The starting design is a 64-residue helical minibinder, modelled against a Clostridium transglycosylase, or possibly one domain of it.

Target: MKVYCDKCNKEFEINLLVEKVKGDVRRVYFKCPGCNTKYTSYYLNNKIEQRQLKMQKLMSNSAKLYVGSEKYLKNIEKLKNLTEENRVDMKRLKEMFGE

Starting binder: MDSLLKLIKRYAKKYGKDNIKAIDELYFKLRMKYSDDFFKEDENGKPSLKYQILEIHAKEYFSQ

Modelled complex:
């Protein structure tokens, strides 16, 4: 994926990097090679990661369903709930460890 | 709160695709890879690196 940097306008390919912050908390980010500007994509911990695995399974199962089916709608609701839980947790981690 | 979903729906309309399943799939895929405020639009509305990322993903999901 090639993008233009907001700061220096250099075209570069995004390469996601992961760094440990504290304990099980990790930061996922990438950098512009021209100006070294850091772009943080998200924060995660083990709990967030486990929810992402559950979300991936629900998405895979939902791809096999008709959009209007009761099972599809139930899966989407479960996905929405897991997403909200992760949003709250990621926001907390960003507030605690954000640069 | 659902600013990312609004943006995705805008792209779906732009590409003439009313594909609810593709909208849902893109939404949850992006919510797993980016924090909820990553794609928030700045006041000036200029194309930014963050909007470039969103546009690339939207083209992948909607222009096929």
């Amino acid at each position: 994926m090639k993008v233009y940097c907001d700061k220096c306008n250099k075209e570069f390919e995004i390469n996601l990097l992961v760094e440990k912050v504290k304990g099980d908390v990790r930061r996922v980010y990438f950098k512009c090679p021209g100006c070294n500007t850091k772009y943080t994509s998200y924060y995660l911990n083990n709990k967030i990661e486990q929810r992402q695995l559950k979300m991936q399974k629900l998405m895979s199962n939902s791809a096999k369903l008709y959009v209007g089916s009761e099972k599809y709608l139930k899966n989407i609701e479960k996905l929405k709930n897991l997403t909200e839980e992760n949003r709250v947790d990621m926001k907390r981690l960003k507030e605690m460890f954000g640069e | 709160m659902d600013s990312l979903l609004k943006l995705i729906k805008r792209y779906a309309k732009k590409y003439g695709k009313d594909n609810i399943k593709a909208i849902d799939e893109l939404y949850f895929k992006l919510r797993m890879k980016y924090s909820d405020d990553f794609f928030k639009e700045d006041e000036n509305g200029k194309p930014s690196l963050k909007y470039q990322i969103l546009e690339i993903h939207a083209k992948e999901y909607f222009s096929q």

The binder's second helix lies along a helical face of the target, where binder F28 and M32 meet target M59 and its neighbours. Its third and fourth helices reach the target's strands, with binder F38, L49 and I53 gathered around target F30. Every structure here, and every gain, loss or tie, is computed rather than measured.

## Mutant 1: L49I

Binder L49, in helix 4, rests against target V3, F12, F30 and Y39, and its backbone hydrogen-bonds to target D6. The L49I variant's predicted affinity seems about the same as the starting design's. Isoleucine keeps these contacts and also leans on D6, so the patch apparently accepts either isomer.

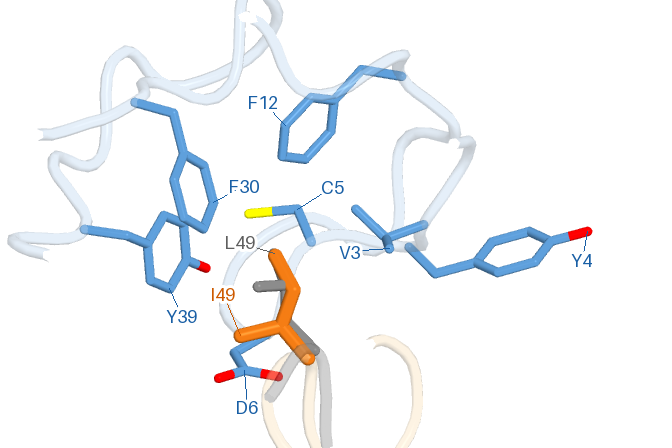
L49I near target V3, F12, F30 and Y39, with the old side chain gray, the new one orange and target residues blue. In every panel, a dashed line is a polar contact in that particular model; the text follows the consensus of the predictions, so the two can differ.

## Mutant 2: F28L/F38M/S48D

Binder F28 sits among target M59, I76, L79 and K80, while F38 covers target F30, T40 and S41. S48, in a loop, grazes target D6. Incorporating these mutations is predicted to reduce affinity. L28 reaches only M59 and L79, M38 finds no stable contact, and D48 puts a negative charge beside D6. Lost packing and repulsion could both contribute.

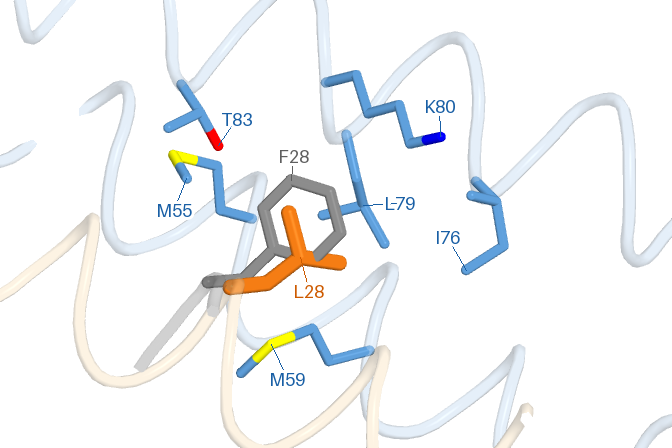
F28L beside target M59, I76, L79 and K80.

## Mutant 3: R31T/K33V/Q52Y

Binder R31 touches target T83, close to the similarly charged R87, and K33 skims target S41 and Y42. Binder Q52 lies on target V3 and Y4, hydrogen-bonding to Y4's backbone. Per the model, this trio probably impairs recognition. T31 removes the repulsion and V33 makes a backbone hydrogen bond to S41, but Y52 keeps only its packing on Y4. No single cause can be separated out.

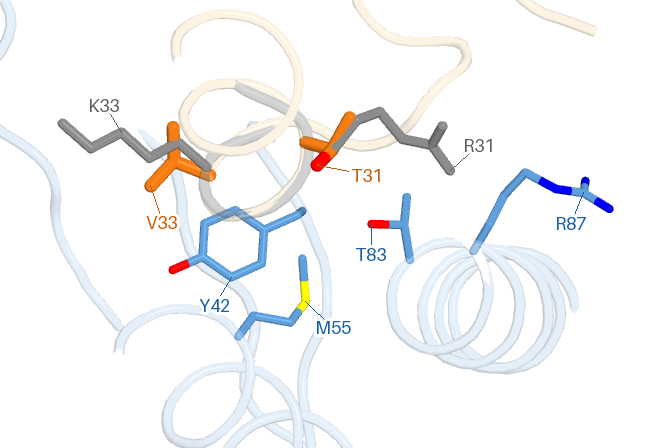
R31T and K33V with target Y42, M55, T83 and R87.

## Mutant 4: F28I/F38L/Q52I

Aliphatic side chains replace binder F28 on the helical face, F38 by target F30, and Q52 by target Y4. Predicted affinity is far lower than the starting design's, and the model cannot place the binder with confidence. Removing both rings and a hydrogen-bonding group may weaken too much of the interface at once.

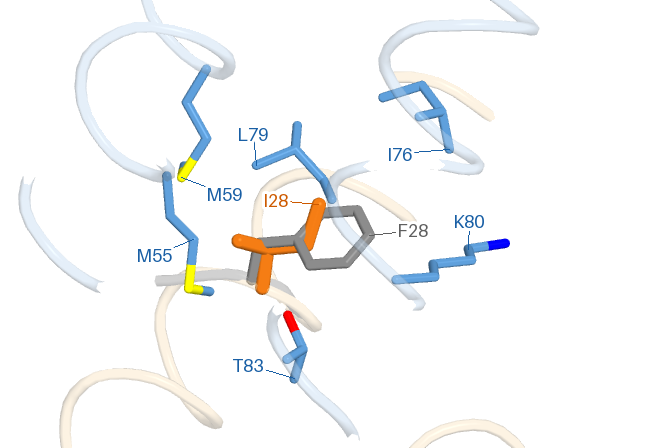
F28I with target M59, I76, L79 and K80.

## Mutant 5: Q52Y

Here the only change is to binder Q52, the partner of target V3 and Y4. Incorporating Q52Y is expected to leave affinity essentially unaltered. Tyrosine gives up the hydrogen bond but lies against both residues, perhaps compensating with its ring. This suggests that mutant 3's decline involved R31T or K33V.

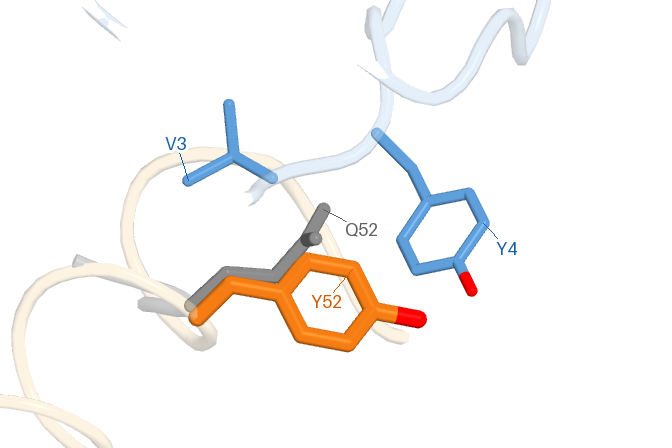
Q52Y next to target V3 and Y4.

## Mutant 6: F28Y/K33M

Binder F28, amid target M59, I76, L79 and K80, gains a hydroxyl, while K33, at the fringe near target S41 and Y42, loses its charge. Per the model, recognition probably stays intact. Y28 retains phenylalanine's partners and adds target T83, and M33 remains peripheral. Keeping a large ring plausibly preserves the fit.

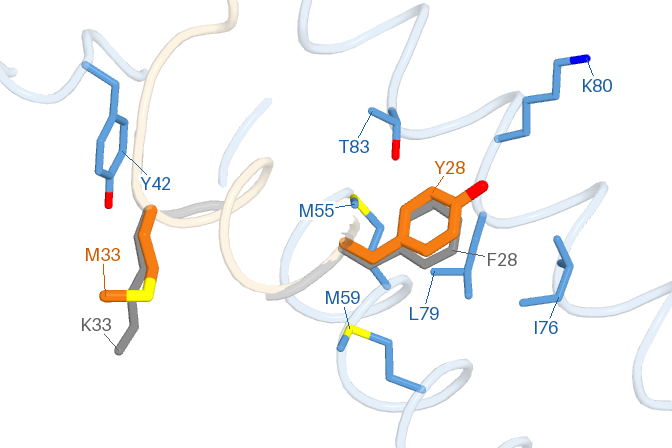
F28Y and K33M with target Y42, M59, I76, L79, K80 and T83.

## Mutant 7: L49F

Binder L49, on the patch formed by target V3, F12, F30 and Y39, becomes aromatic. The variant's computed affinity is higher, making it the current lead. F49 loses the backbone hydrogen bond but extends its packing to target Y4, C5 and D6, and binder K29 now meets target M59. The larger ring likely covers this aromatic-rich patch more fully.

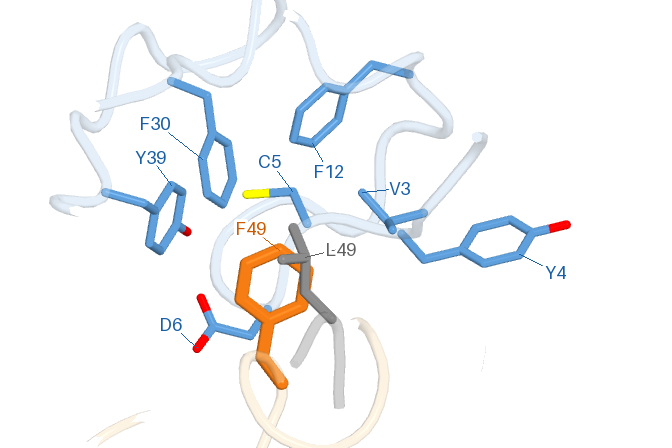
L49F among target V3, Y4, C5, D6, F12, F30 and Y39.

## Mutant 8: E25F/F28G/D36S

Binder E25 only brushes target M59, F28 fills the hydrophobic site beside it, and D36 forms a salt bridge with target R87. Incorporating all three mutations is predicted to reduce affinity sharply. F25 finds target M59, S62 and A63, but G28 leaves its site nearly bare and S36 cannot pair charges with R87. A neighbouring ring apparently cannot repay those losses.

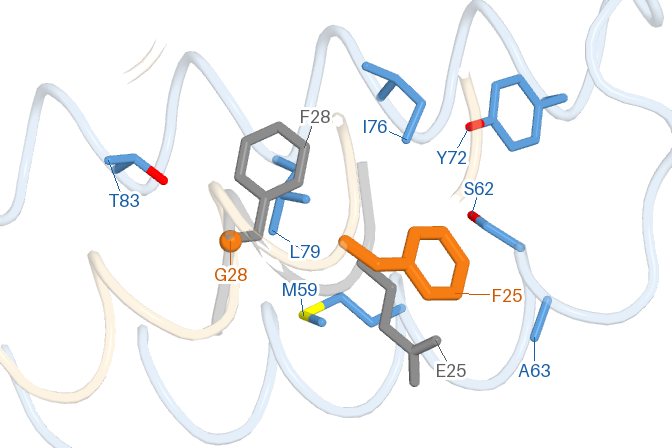
F28G and E25F near target M59, S62, A63, I76 and L79.

## Mutant 9: E25I/F49I

Isoleucine replaces both binder E25, at the edge of target M59, and F49, spread over the strand patch. Per the model, the pair probably impairs recognition relative to the current lead. I25 settles on M59, while I49 regains the backbone bond to target D6 but releases Y4 and C5. That smaller footprint may explain the drop.

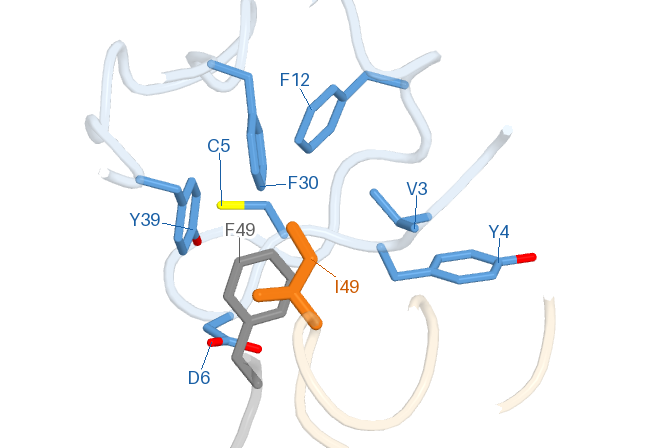
F49I with target V3, Y4, C5, D6, F12, F30 and Y39.

## Mutant 10: D24F/D36E/Y51K

Binder D24 hydrogen-bonds to target Y72 and touches I76, D36 pairs with target R87, and Y51 has no lasting target contact. Predicted affinity comes out below the current lead's. E36 keeps the salt bridge and K51 stays clear, but F24 cannot make the bond to Y72. Binder S35 also loosens its hold on target S41 and Y42. The missing hydrogen bonds are plausible causes.

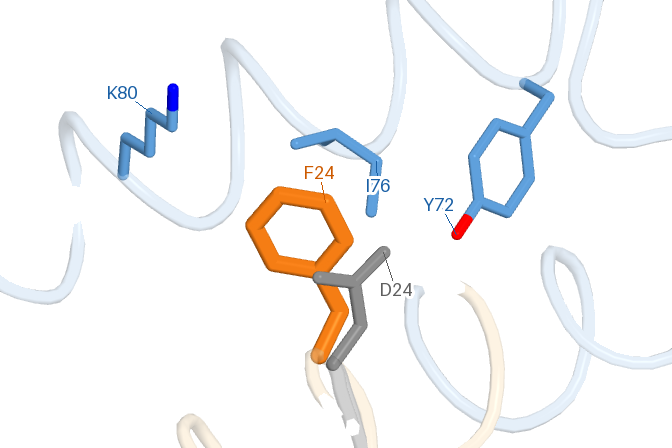
D24F beside target Y72, I76 and K80.

## Mutant 11: D24K/E25P/M32E

These mutations all fall in binder helix 2: D24 bonds to target Y72, E25 grazes target M59, and M32 nestles among target Q52, M55, Q56 and M59. Incorporating them is expected to cut affinity severely, and no reliable binding pose emerges. Proline may distort the helix, glutamate brings charge against methionines, and lysine reverses the charge at 24.

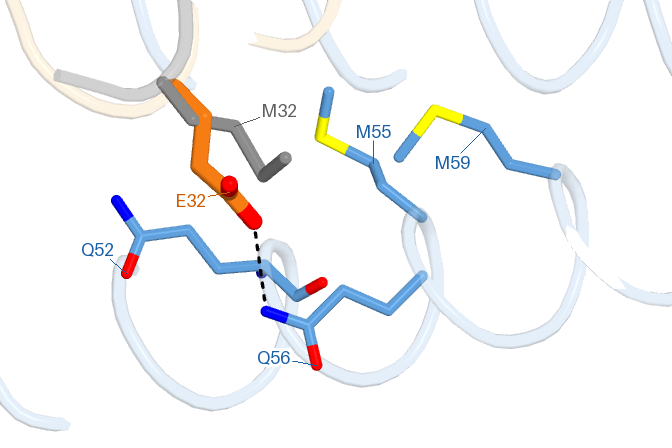
M32E with target Q52, M55, Q56 and M59.

## Mutant 12: I20Y/K33R

Binder I20 leans on target V67, and in the current lead K33's backbone hydrogen-bonds to target S41. Per the model, these mutations probably weaken recognition. R33 keeps that bond, but Y20 hardly reaches target V67 or Y72, and binder S35 and F49 shed some contacts. The bulkier side chains may shift how the binder sits.

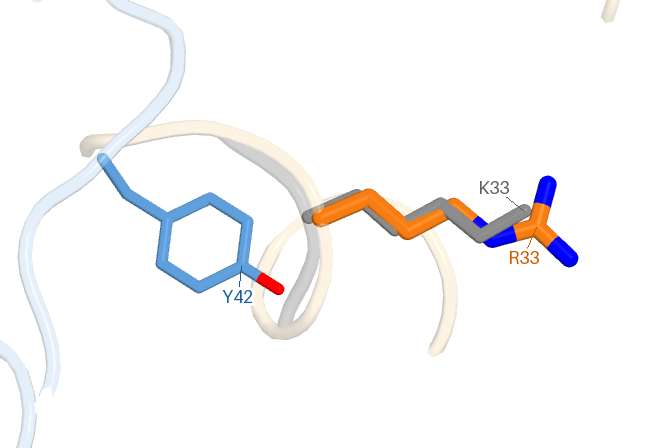
K33R near target Y42.

## Mutant 13: K21V/F28H

Binder K21 hydrogen-bonds to the backbone of target A63 and L65, while F28 occupies the site between target M59 and L79. This variant's computed affinity is far below the current lead's. V21 touches only target V67. H28 bonds to target T83 but abandons M59 and I76, and binder I20 and D24 lose their partners. Without lysine's reach and a nonpolar ring, this end of helix 2 seems to come loose.

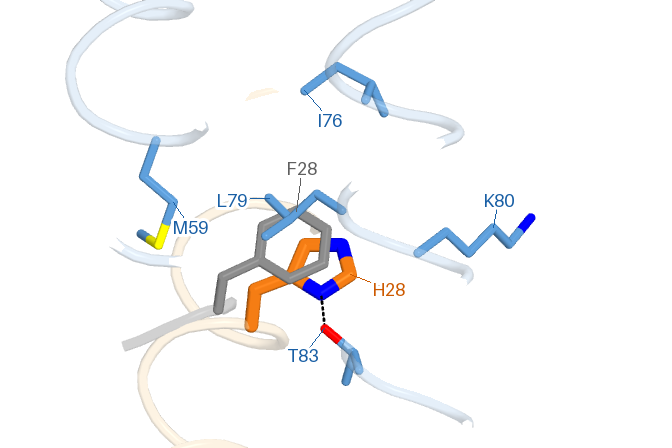
F28H among target M59, I76, L79, K80 and T83.

## Mutant 14: F49I/I53V/I56A

Three side chains shrink along binder helix 4: F49 on the strand patch, I53 on target M1, I14 and F30, and I56 on target M1. Incorporating the set is predicted to boost affinity, and it becomes the current lead. I49 bonds through its backbone to target D6 and, unlike in mutant 9, reaches Y4. V53 keeps I14 and F30, and A56 still touches M1. Perhaps smaller neighbours let the helix seat better, though no mutation can be credited alone.

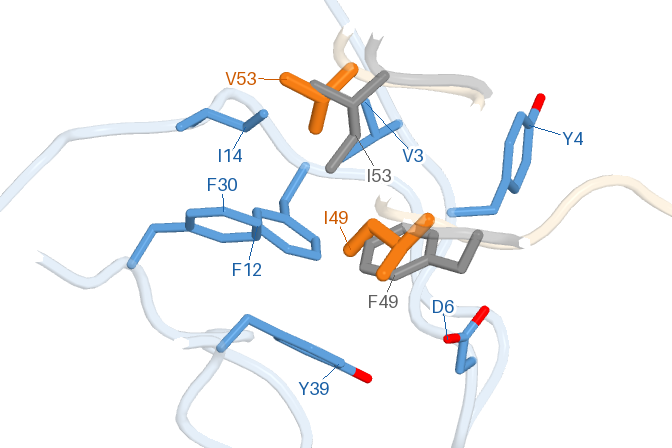
F49I and I53V with target V3, Y4, F12, I14, F30 and Y39.

## Mutant 15: E25I

Binder E25, which just skims target M59, now changes by itself. Per the model, E25I probably leaves recognition intact, so the current lead stands. I25 touches target A63, seemingly too marginal a contact to matter. This hints that F49I drove mutant 9's decline, although the backgrounds differ.

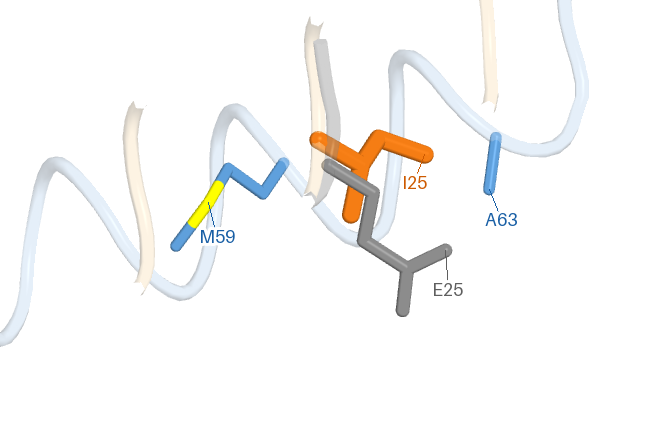
E25I next to target M59 and A63.

## Mutant 16: A22K/D42L

Neither binder A22, in helix 2, nor D42, in helix 3, holds a steady contact with the target. The variant's predicted affinity is higher, and it takes over as the current lead. The new side chains stay off the target too, so any effect is presumably indirect. Binder D2 gains a salt bridge to target K80, L4 rests on K80, and M32's backbone bonds to target Y42. Binder R31 escapes target R87's charge, while I20 leaves target V67.

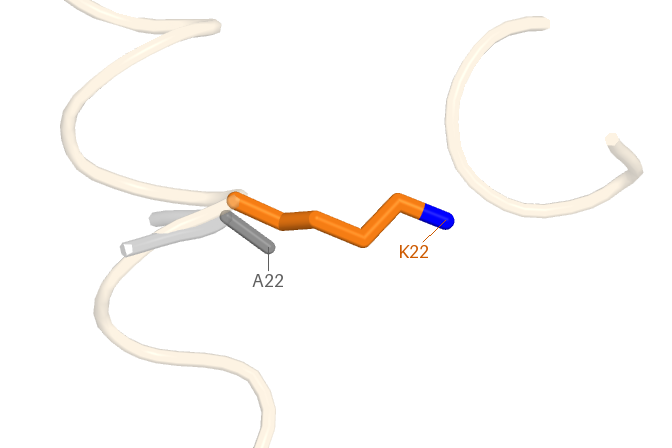
A22K, with no target residue close enough to be drawn.

## Mutant 17: K33W

Binder K33 holds target S41 through a backbone hydrogen bond. Incorporating K33W is expected to reduce affinity greatly. W33 lies against target Y42, but the S41 bond disappears, mutant 16's new contacts vanish, and the repulsion from target R87 returns. Since methionine was tolerated in mutant 6, tryptophan's bulk is a likelier cause than the lost charge.

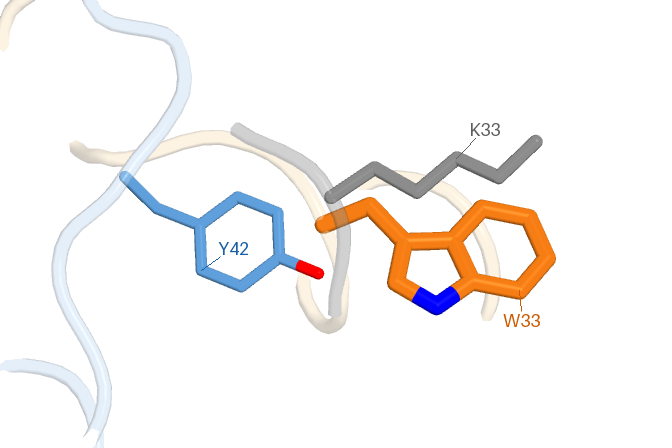
K33W beside target Y42.

## What this target wants

The best design is mutant 16, carrying A22K/D42L/L49I/I53V/I56A relative to the start. It has a confidently modelled interface and far better predicted binding.

Final binder: MDSLLKLIKRYAKKYGKDNIKKIDELYFKLRMKYSDDFFKELENGKPSIKYQVLEAHAKEYFSQ

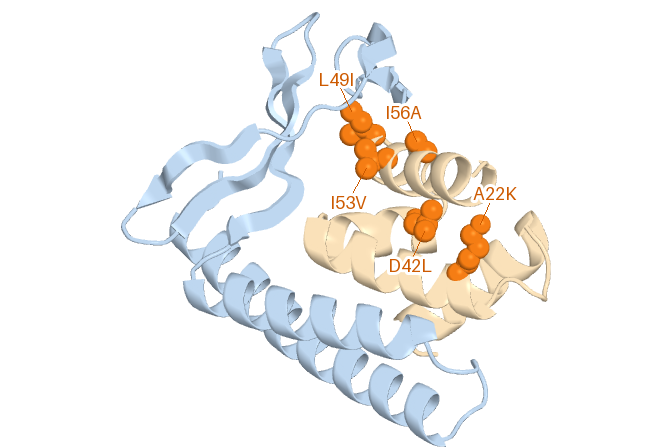
The final complex, with the target pale blue, the binder pale orange and side chains that differ from the start as orange spheres.

On the target's helical face, the predictions favor phenylalanine or tyrosine at binder 28, with methionine at 32. They also favor keeping binder K21 for the backbone of target A63 and L65, D24 for target Y72, and acids at 36 and 37 for target R87 and K94. Most of this evidence comes from combined mutations or modelled contacts.

On the strands, they favor retaining binder F38 and a hydrophobic residue at 49: phenylalanine alongside the original neighbours, or isoleucine with the smaller V53 and A56. Binder 52 accepts glutamine or tyrosine, and K22 with L42 appears to help from outside the interface.

The modelled results argue against tryptophan at binder 33 and, less directly, against a small or polar replacement at 28, proline within helix 2, charge at 32, and an acid next to target D6.